# Designing an antibody Fv against gacD

An arginine stands on a loop of our target, beside helices that mix charged and nonpolar side chains. The protein is gacD, a Rho GTPase-activating protein from Dictyostelium discoideum, and our binder is an antibody Fv. Every structure and outcome we meet is predicted by a model, and none comes from an experiment.

Here is the target: APFSSATLSFINIFKIITALKKTNAIETEGLFRVNGNAESVRSLWLMLNNVQEAIPVDGNSSAHDLAGLLKLYLRESKFPLVPLELFTSPAVPATIDEARVFVEEKLPTENVRVLSYLIEYLEQVSLKSSINKMNPIGLGVCFAPNILRSVNTNPSNPQFQVHMTNIQSHCNFITLLIENRLKIF

And here is the starting antibody: VH: EVQLVESGGGVVQPGRSLRLSCSASGFKFSDYAMSWVRQAPGKGLEWVAAISGSGDSTYYPDSVKGRFTISRDNSKNTLFLQMDSLRPEDTGVYFCARDTPYWEALDYFDYWGQGTPVTVSS VL: DIQMTQSPSSLSASVGDRVTITCRASQDISDYLAWYQQTPGKAPKLLIYAASSLQSGVPSRFSGSGSGTDYTFTISSLQPEDIATYYCQQYWSYPWTFGQGTKLQIT

Backbone model:
Amino acid sequence: APFSSATLSFINIFKIITALKKTNAIETEGLFRVNGNAESVRSLWLMLNNVQEAIPVDGNSSAHDLAGLLKLYLRESKFPLVPLELFTSPAVPATIDEARVFVEEKLPTENVRVLSYLIEYLEQVSLKSSINKMNPIGLGVCFAPNILRSVNTNPSNPQFQVHMTNIQSHCNFITLLIENRLKIF
Amino acid sequence: EVQLVESGGGVVQPGRSLRLSCSASGFKFSDYAMSWVRQAPGKGLEWVAAISGSGDSTYYPDSVKGRFTISRDNSKNTLFLQMDSLRPEDTGVYFCARDTPYWEALDYFDYWGQGTPVTVSS
Amino acid sequence: DIQMTQSPSSLSASVGDRVTITCRASQDISDYLAWYQQTPGKAPKLLIYAASSLQSGVPSRFSGSGSGTDYTFTISSLQPEDIATYYCQQYWSYPWTFGQGTKLQIT
């Protein structure tokens, strides 16, 4: 796919989250749960890869497209934010202490920086759940397959397969991070 | 604008095979996961197969696993369901359903074809 | 597997009536629930996603509510064209599962 060579970087995550903040997307019902327009999301993706400045934004209709862009960026990044290969034995962290040890000792420093920044935004979204209807569990479901991916697979393909077989434990891990960010990071 | 058109249904004897096709138009086919959902006469809906947008990942419930194979040809915007070792309980209308783009985690079906009937009887 | 149980299995109502259909999941599905309408002889049509969000082009007399395991679908003022079978579907985890359906008839 034309987007498969994108490299995960803090700058690109920062650009996307800045655009979400500028549109006040946090008050949008179903943010990250409601699909954006796929053509619009791909247009934004092309702008992200070819534009040196901020992502252009306007209006509430772009909130779902920007949300889709974040998910697409995480899915298409050449190197996954959380490589599944780091969960050899034991499996996915299930407690605060296990998650803290994982981010302190297993995950590379730059990945921790990006993950911490992303989870901070997702925490902010969840704190507005009375308006946007997105609690930590719902956000975990939306983000788990795009955050947790295998290094050894094509970025455009295998996350769907892994998600289908491990959805609950992966969703629980992201939920744990959102609910306990300050204790883990 | 989004259109899904199924074909290939028919009447077959138990143990035989059928291959269903679904022609898609009005959207970028390769971006979307796709599913087959069936409905036995007078009964409810049952999901029977899903395939990722790239075609590399496939999923089945236990009721059809090992007998049905979902596939797609993204160059022709076509979804397929190969149904082998058919049984009378496989009788029903088979719908092609558009799932979500591959970057979305959640799978509900926003567009459906009109369905193609399959009857398995001696 | 997440089982979805609809109630009632069938009902009859008059034009103008308020109609309510419930859907219970065997575990918490966090509002990842869709409602479909299937008119006789036709394909299902998505009405509601995310438990309460109306799909584009769907009349406002249709609504969804609920949370956790218990969800409700409502037609505020029944119209003749609403004769159909209604299905809920969870999309929390595979396998995707539907309720058994609720057949709605007009008296």
């Amino acid at each position: 796919a034309p987007f498969s060579s994108a490299t995960l970087s803090f700058i690109n995550i920062f650009k996307i989250i800045t655009a979400l903040k500028k549109t006040n997307a946090i008050e949008t019902e179903g943010l990250f749960r409601v699909n954006g327009n796929a053509e619009s999301v791909r247009s934004l993706w092309l702008m992200l890869n070819n534009v040196q400045e901020a992502i252009p934004v306007d209006g509430n209709s772009s909130a779902h497209d920007l949300a889709g862009l974040l998910k697409l960026y995480l899915r298409e990044s050449k190197f996954p934010l959380v490589p599944l290969e780091l969960f050899t034995s034991p499996a996915v962290p299930a407690t605060i202490d296990e998650a803290r040890v994982f981010v302190e000792e297993k995950l590379p420093t730059e990945n921790v920086r990006v993950l911490s920044y992303l989870i901070e935004y997702l925490e902010q979204v969840s704190l507005k759940s009375s308006i946007n209807k997105m609690n930590p569990i719902g956000l975990g479901v939306c983000f788990a397959p795009n955050i947790l991916r295998s290094v050894n697979t094509n970025p455009s393909n295998p996350q769907f397969q892994v998600h289908m077989t491990n959805i609950q434990s992966h969703c629980n891990f992201i939920t744990l991070l959102i609910e306990n960010r300050l204790k883990i990071f | 604008e989004v259109q899904l058109v199924e074909s290939g249904g028919g009447v077959v004897q138990p143990g035989r095979s059928l291959r269903l096709s679904c022609s898609a138009s009005g959207f970028k086919f390769s971006d979307y996961a796709m599913s087959w959902v069936r409905q036995a006469p007078g009964k409810g809906l049952e999901w029977v197969a899903a395939i990722s947008g790239s075609g590399d990942s496939t999923y089945y419930p236990d009721s059809v696993k090992g007998r049905f194979t979902i596939s797609r040809d993204n160059s022709k915007n076509t979804l397929f369901l190969q149904m082998d070792s058919l049984r009378p309980e496989d009788t029903g209308v088979y719908f092609c359903a558009r799932d979500t783009p591959y970057w979305e985690a959640l799978d509900y079906f926003d567009y459906w074809g009109q369905g193609t009937p399959v009857t398995v009887s001696s | 597997d997440i089982q979805m149980t609809q109630s009632p299995s069938s009902l009859s109502a008059s034009v103008g009536d308020r109609v309510t259909i419930t859907c219970r999941a065997s575990q918490d599905i966090s509002d990842y629930l869709a409602w479909y309408q299937q008119t006789p002889g036709k394909a299902p049509k998505l009405l509601i996603y995310a438990a309460s969000s109306l799909q584009s082009g769907v009349p406002s007399r249709f609504s969804g509510s609920g949370s956790g395991t218990d969800y409700t679908f409502t037609i505020s003022s029944l119209q003749p064209e609403d004769i159909a079978t209604y299905y809920c579907q969870q999309y929390w985890s595979y396998p995707w599962t539907f309720g058994q359906g609720t057949k709605l008839q007009i008296t």

Numbering runs sequentially along each chain, so that arginine is target Arg33. At the start, CDR-H3 lies across the site, with the light chain alongside. We compare each variant with its parent, the best design so far.

## 1. Heavy-chain W103K and E104Y, light-chain W92I

This variant is predicted to bind far more weakly, so we keep the parent. There, heavy-chain Trp103 nestles among target Ala38, Val41, Gly68, Lys71 and Leu72, heavy-chain Glu104 pairs with that lysine, and light-chain Trp92 covers target Ile137 and Val141.

After the replacements, the antibody cannot be placed reliably. Putting a charge into a largely nonpolar pocket and removing a salt bridge both look costly, but we cannot divide the blame.

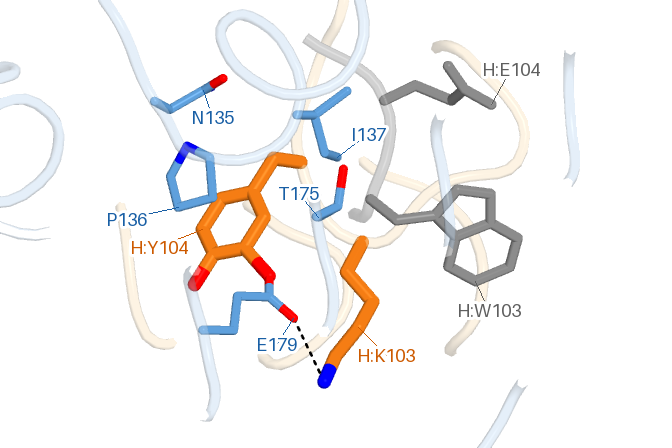
Heavy-chain W103K and E104Y, with the old binder laid onto the new pose, showing old side chains in gray, new ones in orange and target Asn135, Pro136, Ile137, Thr175 and Glu179 in blue. These views use one predicted model apiece and draw its polar contacts as dashes; the discussion ignores those that don't recur across predictions.

## 2. Heavy-chain A50Y, A105G and Y108W, light-chain A34T

Together these come out ahead in the prediction and give us a new parent. In CDR-H3, Trp108 rests against target Asn35, which tyrosine only grazes, while Gly105 gives up alanine's packing against target Cys142 and Pro145. Heavy-chain Glu104 gains a backbone hydrogen bond to target Lys71.

Neither heavy-chain Tyr50 nor light-chain Thr34 touches the target steadily. They might help shape the loops, but no single replacement can take the credit.

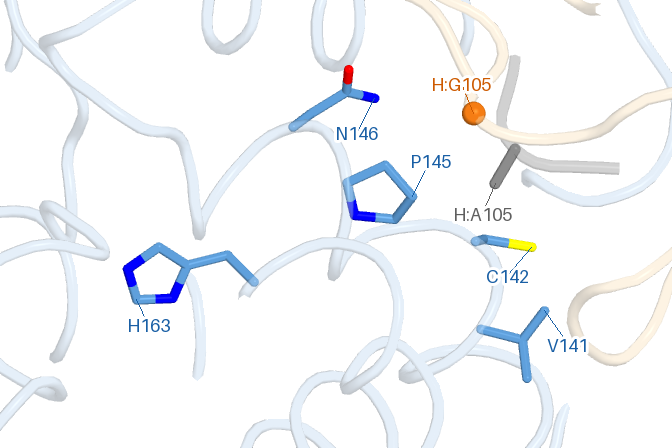
Heavy-chain A105G beside target Val141, Cys142, Pro145 and Asn146.

## 3. Heavy-chain G105A, light-chain S53R

We expect a weaker binder from this pair, and the parent stays. Heavy-chain Ala105 again meets target Cys142 and Pro145, and Arg53 in CDR-L2 lies against target Val34, which serine hardly reaches. However, heavy-chain Glu104 loses its new hydrogen bond, and heavy-chain Leu106 leaves target Cys142. Perhaps the added methyl group nudges the loop in this pose.

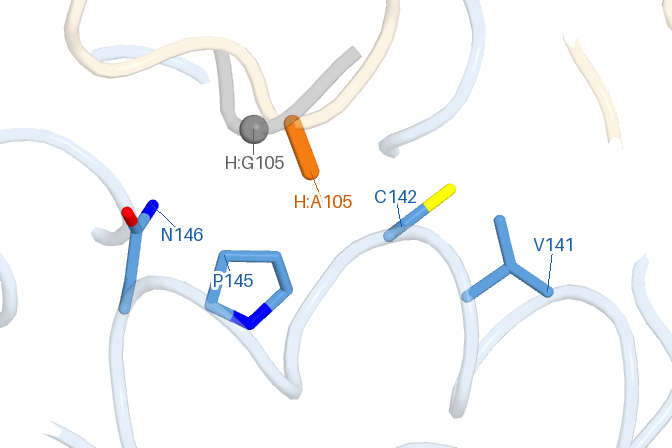
Heavy-chain G105A with target Val141, Cys142, Pro145 and Asn146.

## 4. Heavy-chain G105A and W108Y, light-chain S53R and Y94L

This combination falls behind in the prediction and is set aside. Heavy-chain Tyr108 trades packing for a hydrogen bond to target Asn35. In CDR-L3, the smaller Leu94 keeps target Ile167 but loses Met164. Heavy-chain Glu104 and Leu106 suffer the same losses as in variant 3, which suggests a shared cause.

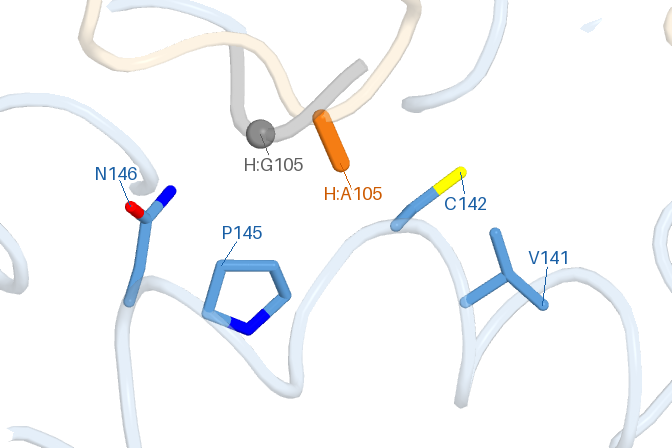
Heavy-chain G105A near target Val141, Cys142, Pro145 and Asn146.

## 5. Heavy-chain S57E, light-chain S53R

Predicted binding is about unchanged, so neither replacement is kept. In CDR-H2, Ser57 has no steady partner, whereas glutamate forms a salt bridge with target Arg75. Light-chain Arg53 again reaches target Val34. Packing lost at target Met164 and Cys142 may offset these gains.

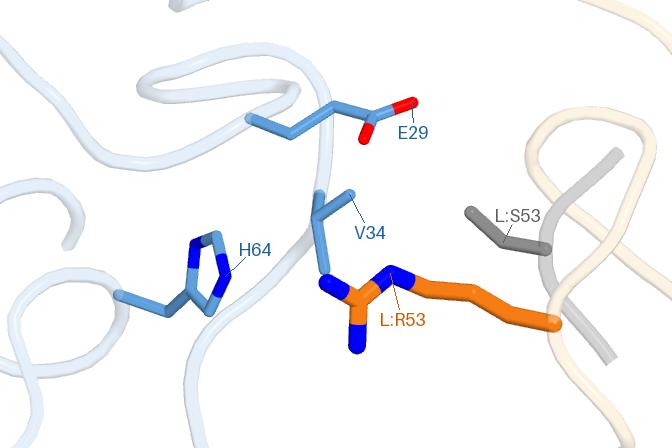
Light-chain S53R with target Glu29, Val34 and His64.

## 6. Heavy-chain S57E, light-chain A50S and S53R

This variant comes out level in the prediction, and the parent remains. Heavy-chain Glu57 and light-chain Arg53 find target Arg75 and Val34 as before. The addition is Ser50 in CDR-L2, which hydrogen-bonds to target Arg33 where alanine simply leans against it. That appears to be an even trade.

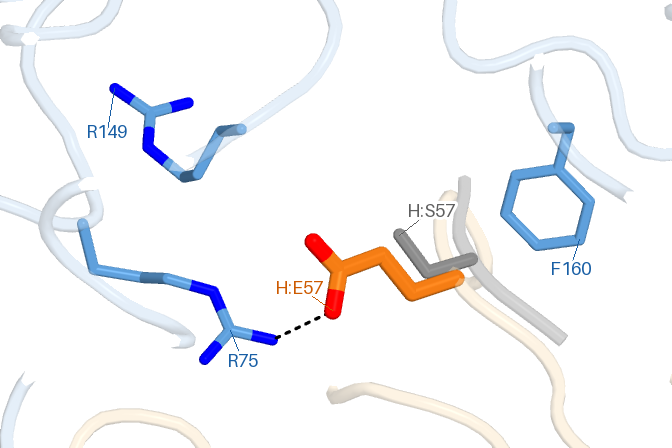
Heavy-chain S57E with target Arg75, Arg149 and Phe160.

## 7. Heavy-chain S57E

Alone, this replacement is expected to bind about as tightly as the parent, which we retain. The bridge to target Arg75 forms again, while heavy-chain Tyr59 and Tyr102 lose packing against target Met164 and Glu76, respectively. Charged groups must shed water to pair, so a new salt bridge may bring no net gain.

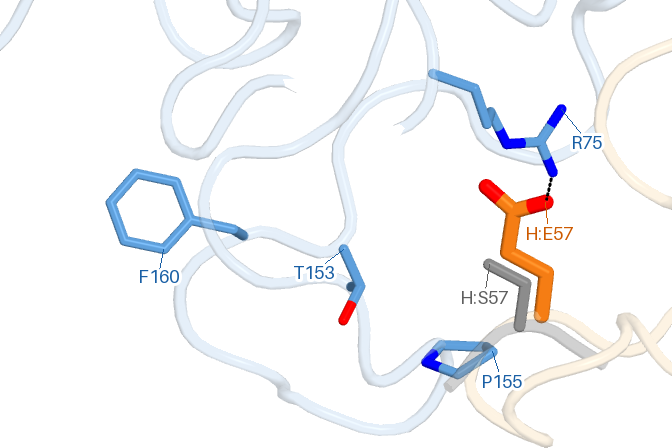
Heavy-chain S57E among target Arg75, Thr153, Pro155 and Phe160.

## 8. Heavy-chain W108Y, light-chain A50D and S53R

This variant is predicted to bind slightly more tightly, and it becomes the parent. Light-chain Asp50 keeps alanine's contact with target Arg33 and adds a salt bridge, while light-chain Arg53 settles against target Val34. Heavy-chain Tyr108 only brushes target Asn35, but heavy-chain Thr100 now meets that residue, and heavy-chain Asp56 pairs with target Arg75.

Matching the charge of target Arg33 is a plausible source of the small gain, although this comparison does not isolate it.

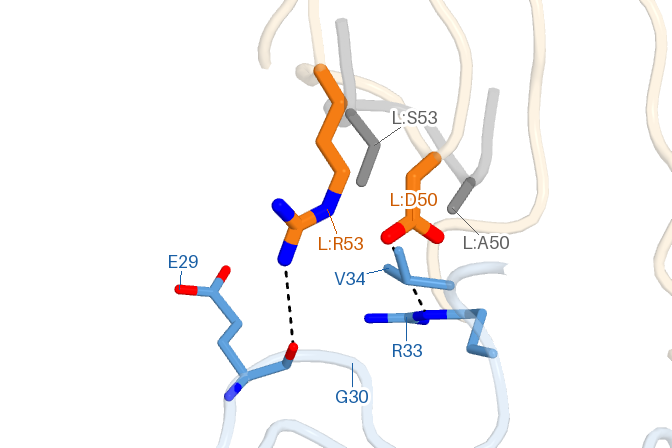
Light-chain A50D and S53R beside target Glu29, Gly30, Arg33 and Val34.

## 9. Heavy-chain Y59I, light-chain W92V

The prediction is roughly a tie, so we stay with the parent. In CDR-H2, Ile59 touches target Met164 and Ile167 just as tyrosine does. In CDR-L3, Val92 gives up most of tryptophan's contact with target Ile137, Gly138 and Val141, but light-chain Tyr32 picks up the glycine. Apparently neither replaced ring is essential here.

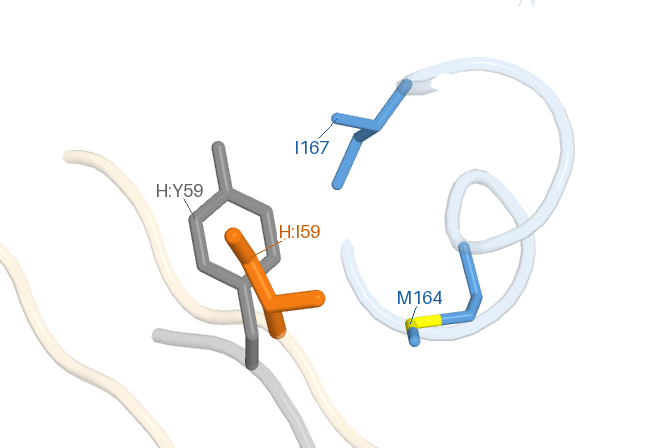
Heavy-chain Y59I with target Met164 and Ile167.

## 10. Heavy-chain W103M

With this single replacement we expect a far weaker binder, and the parent stands. Heavy-chain Trp103 fills the pocket formed by target Ala38, Val41, Gly68 and Leu72. With methionine, no trustworthy pose emerges. Methionine is hydrophobic too, but slim and flexible, so the pocket probably needs the broad, rigid indole ring. Losing that ring could also account for variant 1.

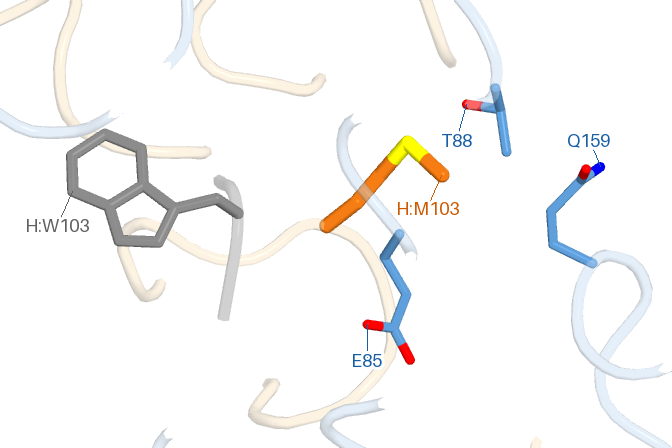
Heavy-chain W103M, with the old binder laid onto the new pose, near target Glu85, Thr88 and Gln159.

## 11. Heavy-chain K28T, light-chain D50A and R53S

These come out behind in the prediction and are dropped. Thr28 in CDR-H1 removes a positive charge near target Arg42, which ought to ease repulsion. But the light-chain reversions give up the bridge to target Arg33 and most of the contact with target Val34. Heavy-chain Asp56 also loses its bridge, and these losses probably outweigh any relief.

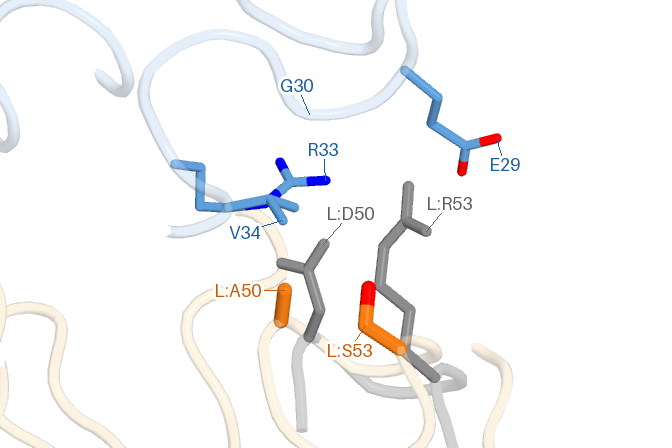
Light-chain D50A and R53S beside target Glu29, Gly30, Arg33 and Val34.

## 12. Heavy-chain G105A, light-chain Y94L

This pair is predicted to bind more tightly, and we carry both forward. Heavy-chain Ala105 presses against target Cys142, which glycine only skims. The pose shifts, and light-chain Leu94 meets target Phe160 instead of tyrosine's partners, Met164 and Ile167.

Now recall variant 4, which trails an earlier parent. Its sequence differs from this one only in having alanine rather than aspartate at light-chain position 50. So the aspartate matters in this setting, perhaps by holding target Arg33 while the interface rearranges.

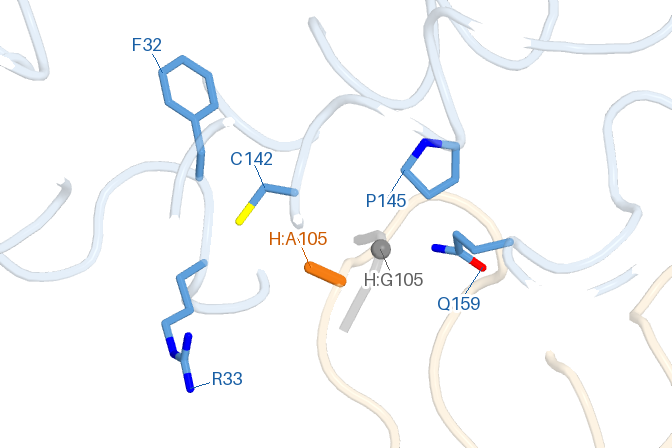
Heavy-chain G105A with target Phe32, Arg33, Cys142, Pro145 and Gln159.

## 13. Heavy-chain Y59N

Expected binding hardly moves, and we keep the parent. Heavy-chain Tyr59 lies against target Pro158 and Phe160, while asparagine retains only the latter. CDR-H3 gains hydrogen bonds to target Gln159, possibly balancing packing lost here and at target Cys142, Arg33 and Val34.

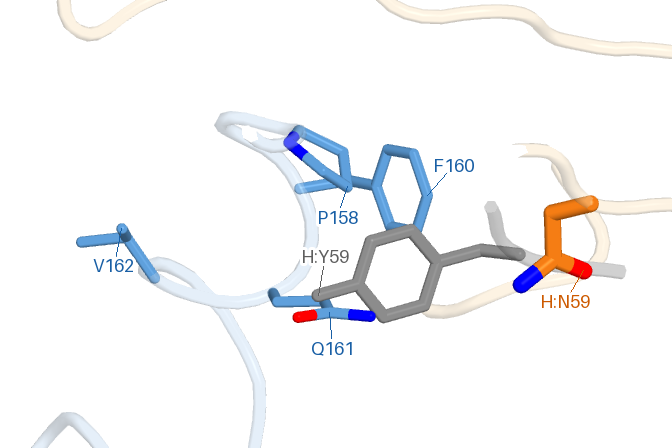
Heavy-chain Y59N beside target Pro158, Phe160, Gln161 and Val162.

## 14. Heavy-chain Y59F, light-chain S93A

The prediction puts this variant on a par with the parent, so it is not adopted. Heavy-chain Phe59 holds target Pro158 and Phe160 without tyrosine's hydroxyl. Light-chain Ser93 only grazes target Met164, whereas alanine touches target His163 and makes a backbone hydrogen bond to target Gln161. Packing lost at target Gly68, Cys142 and Arg33 may cancel the benefit.

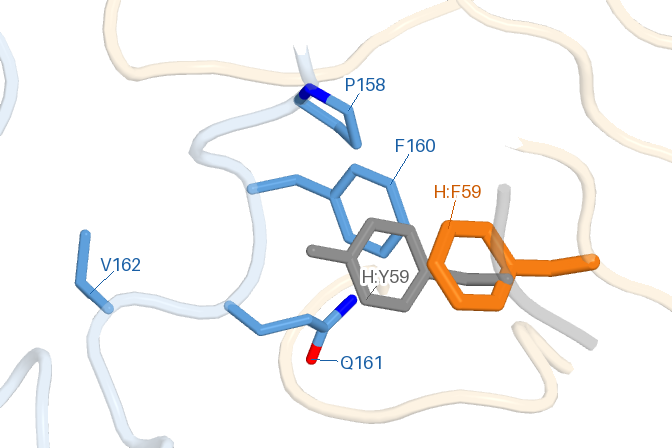
Heavy-chain Y59F beside target Pro158, Phe160, Gln161 and Val162.

## What gacD wants from a binder

Our best design is variant 12, predicted to bind far more tightly than the start. It carries heavy-chain A50Y and light-chain A34T, A50D, S53R and Y94L.

Here is its sequence: VH: EVQLVESGGGVVQPGRSLRLSCSASGFKFSDYAMSWVRQAPGKGLEWVAYISGSGDSTYYPDSVKGRFTISRDNSKNTLFLQMDSLRPEDTGVYFCARDTPYWEALDYFDYWGQGTPVTVSS VL: DIQMTQSPSSLSASVGDRVTITCRASQDISDYLTWYQQTPGKAPKLLIYDASRLQSGVPSRFSGSGSGTDYTFTISSLQPEDIATYYCQQYWSLPWTFGQGTKLQIT

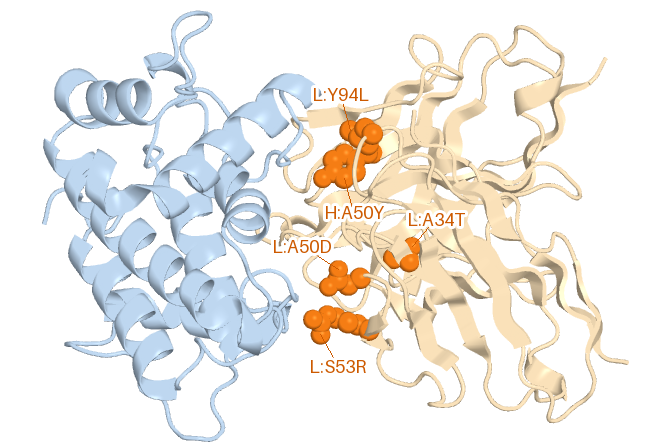
The whole final complex, with the target pale blue, the binder pale orange and side chains that differ from the start as orange spheres.

Above all, the predictions favor tryptophan at heavy-chain position 103, in the pocket around target Val41 and Leu72. They also favor aspartate at light-chain position 50, facing target Arg33. Heavy-chain Asp31 and Glu104 pair with target Arg42 and Lys71, and heavy-chain Tyr102 hydrogen-bonds to target Arg42 and Glu76, though none is tested alone.

In the favored pose, heavy-chain Tyr50 and light-chain Leu94 and Trp96 offer nonpolar surface to target Phe160, while the small heavy-chain Ala105 fits against target Cys142. Heavy-chain position 59 tolerates varied side chains, and an acid at heavy-chain position 57 brings no predicted gain.

The predictions argue against replacing heavy-chain Trp103 with a flexible side chain, and against pairing heavy-chain Ala105 with light-chain Leu94 without the aspartate opposite target Arg33.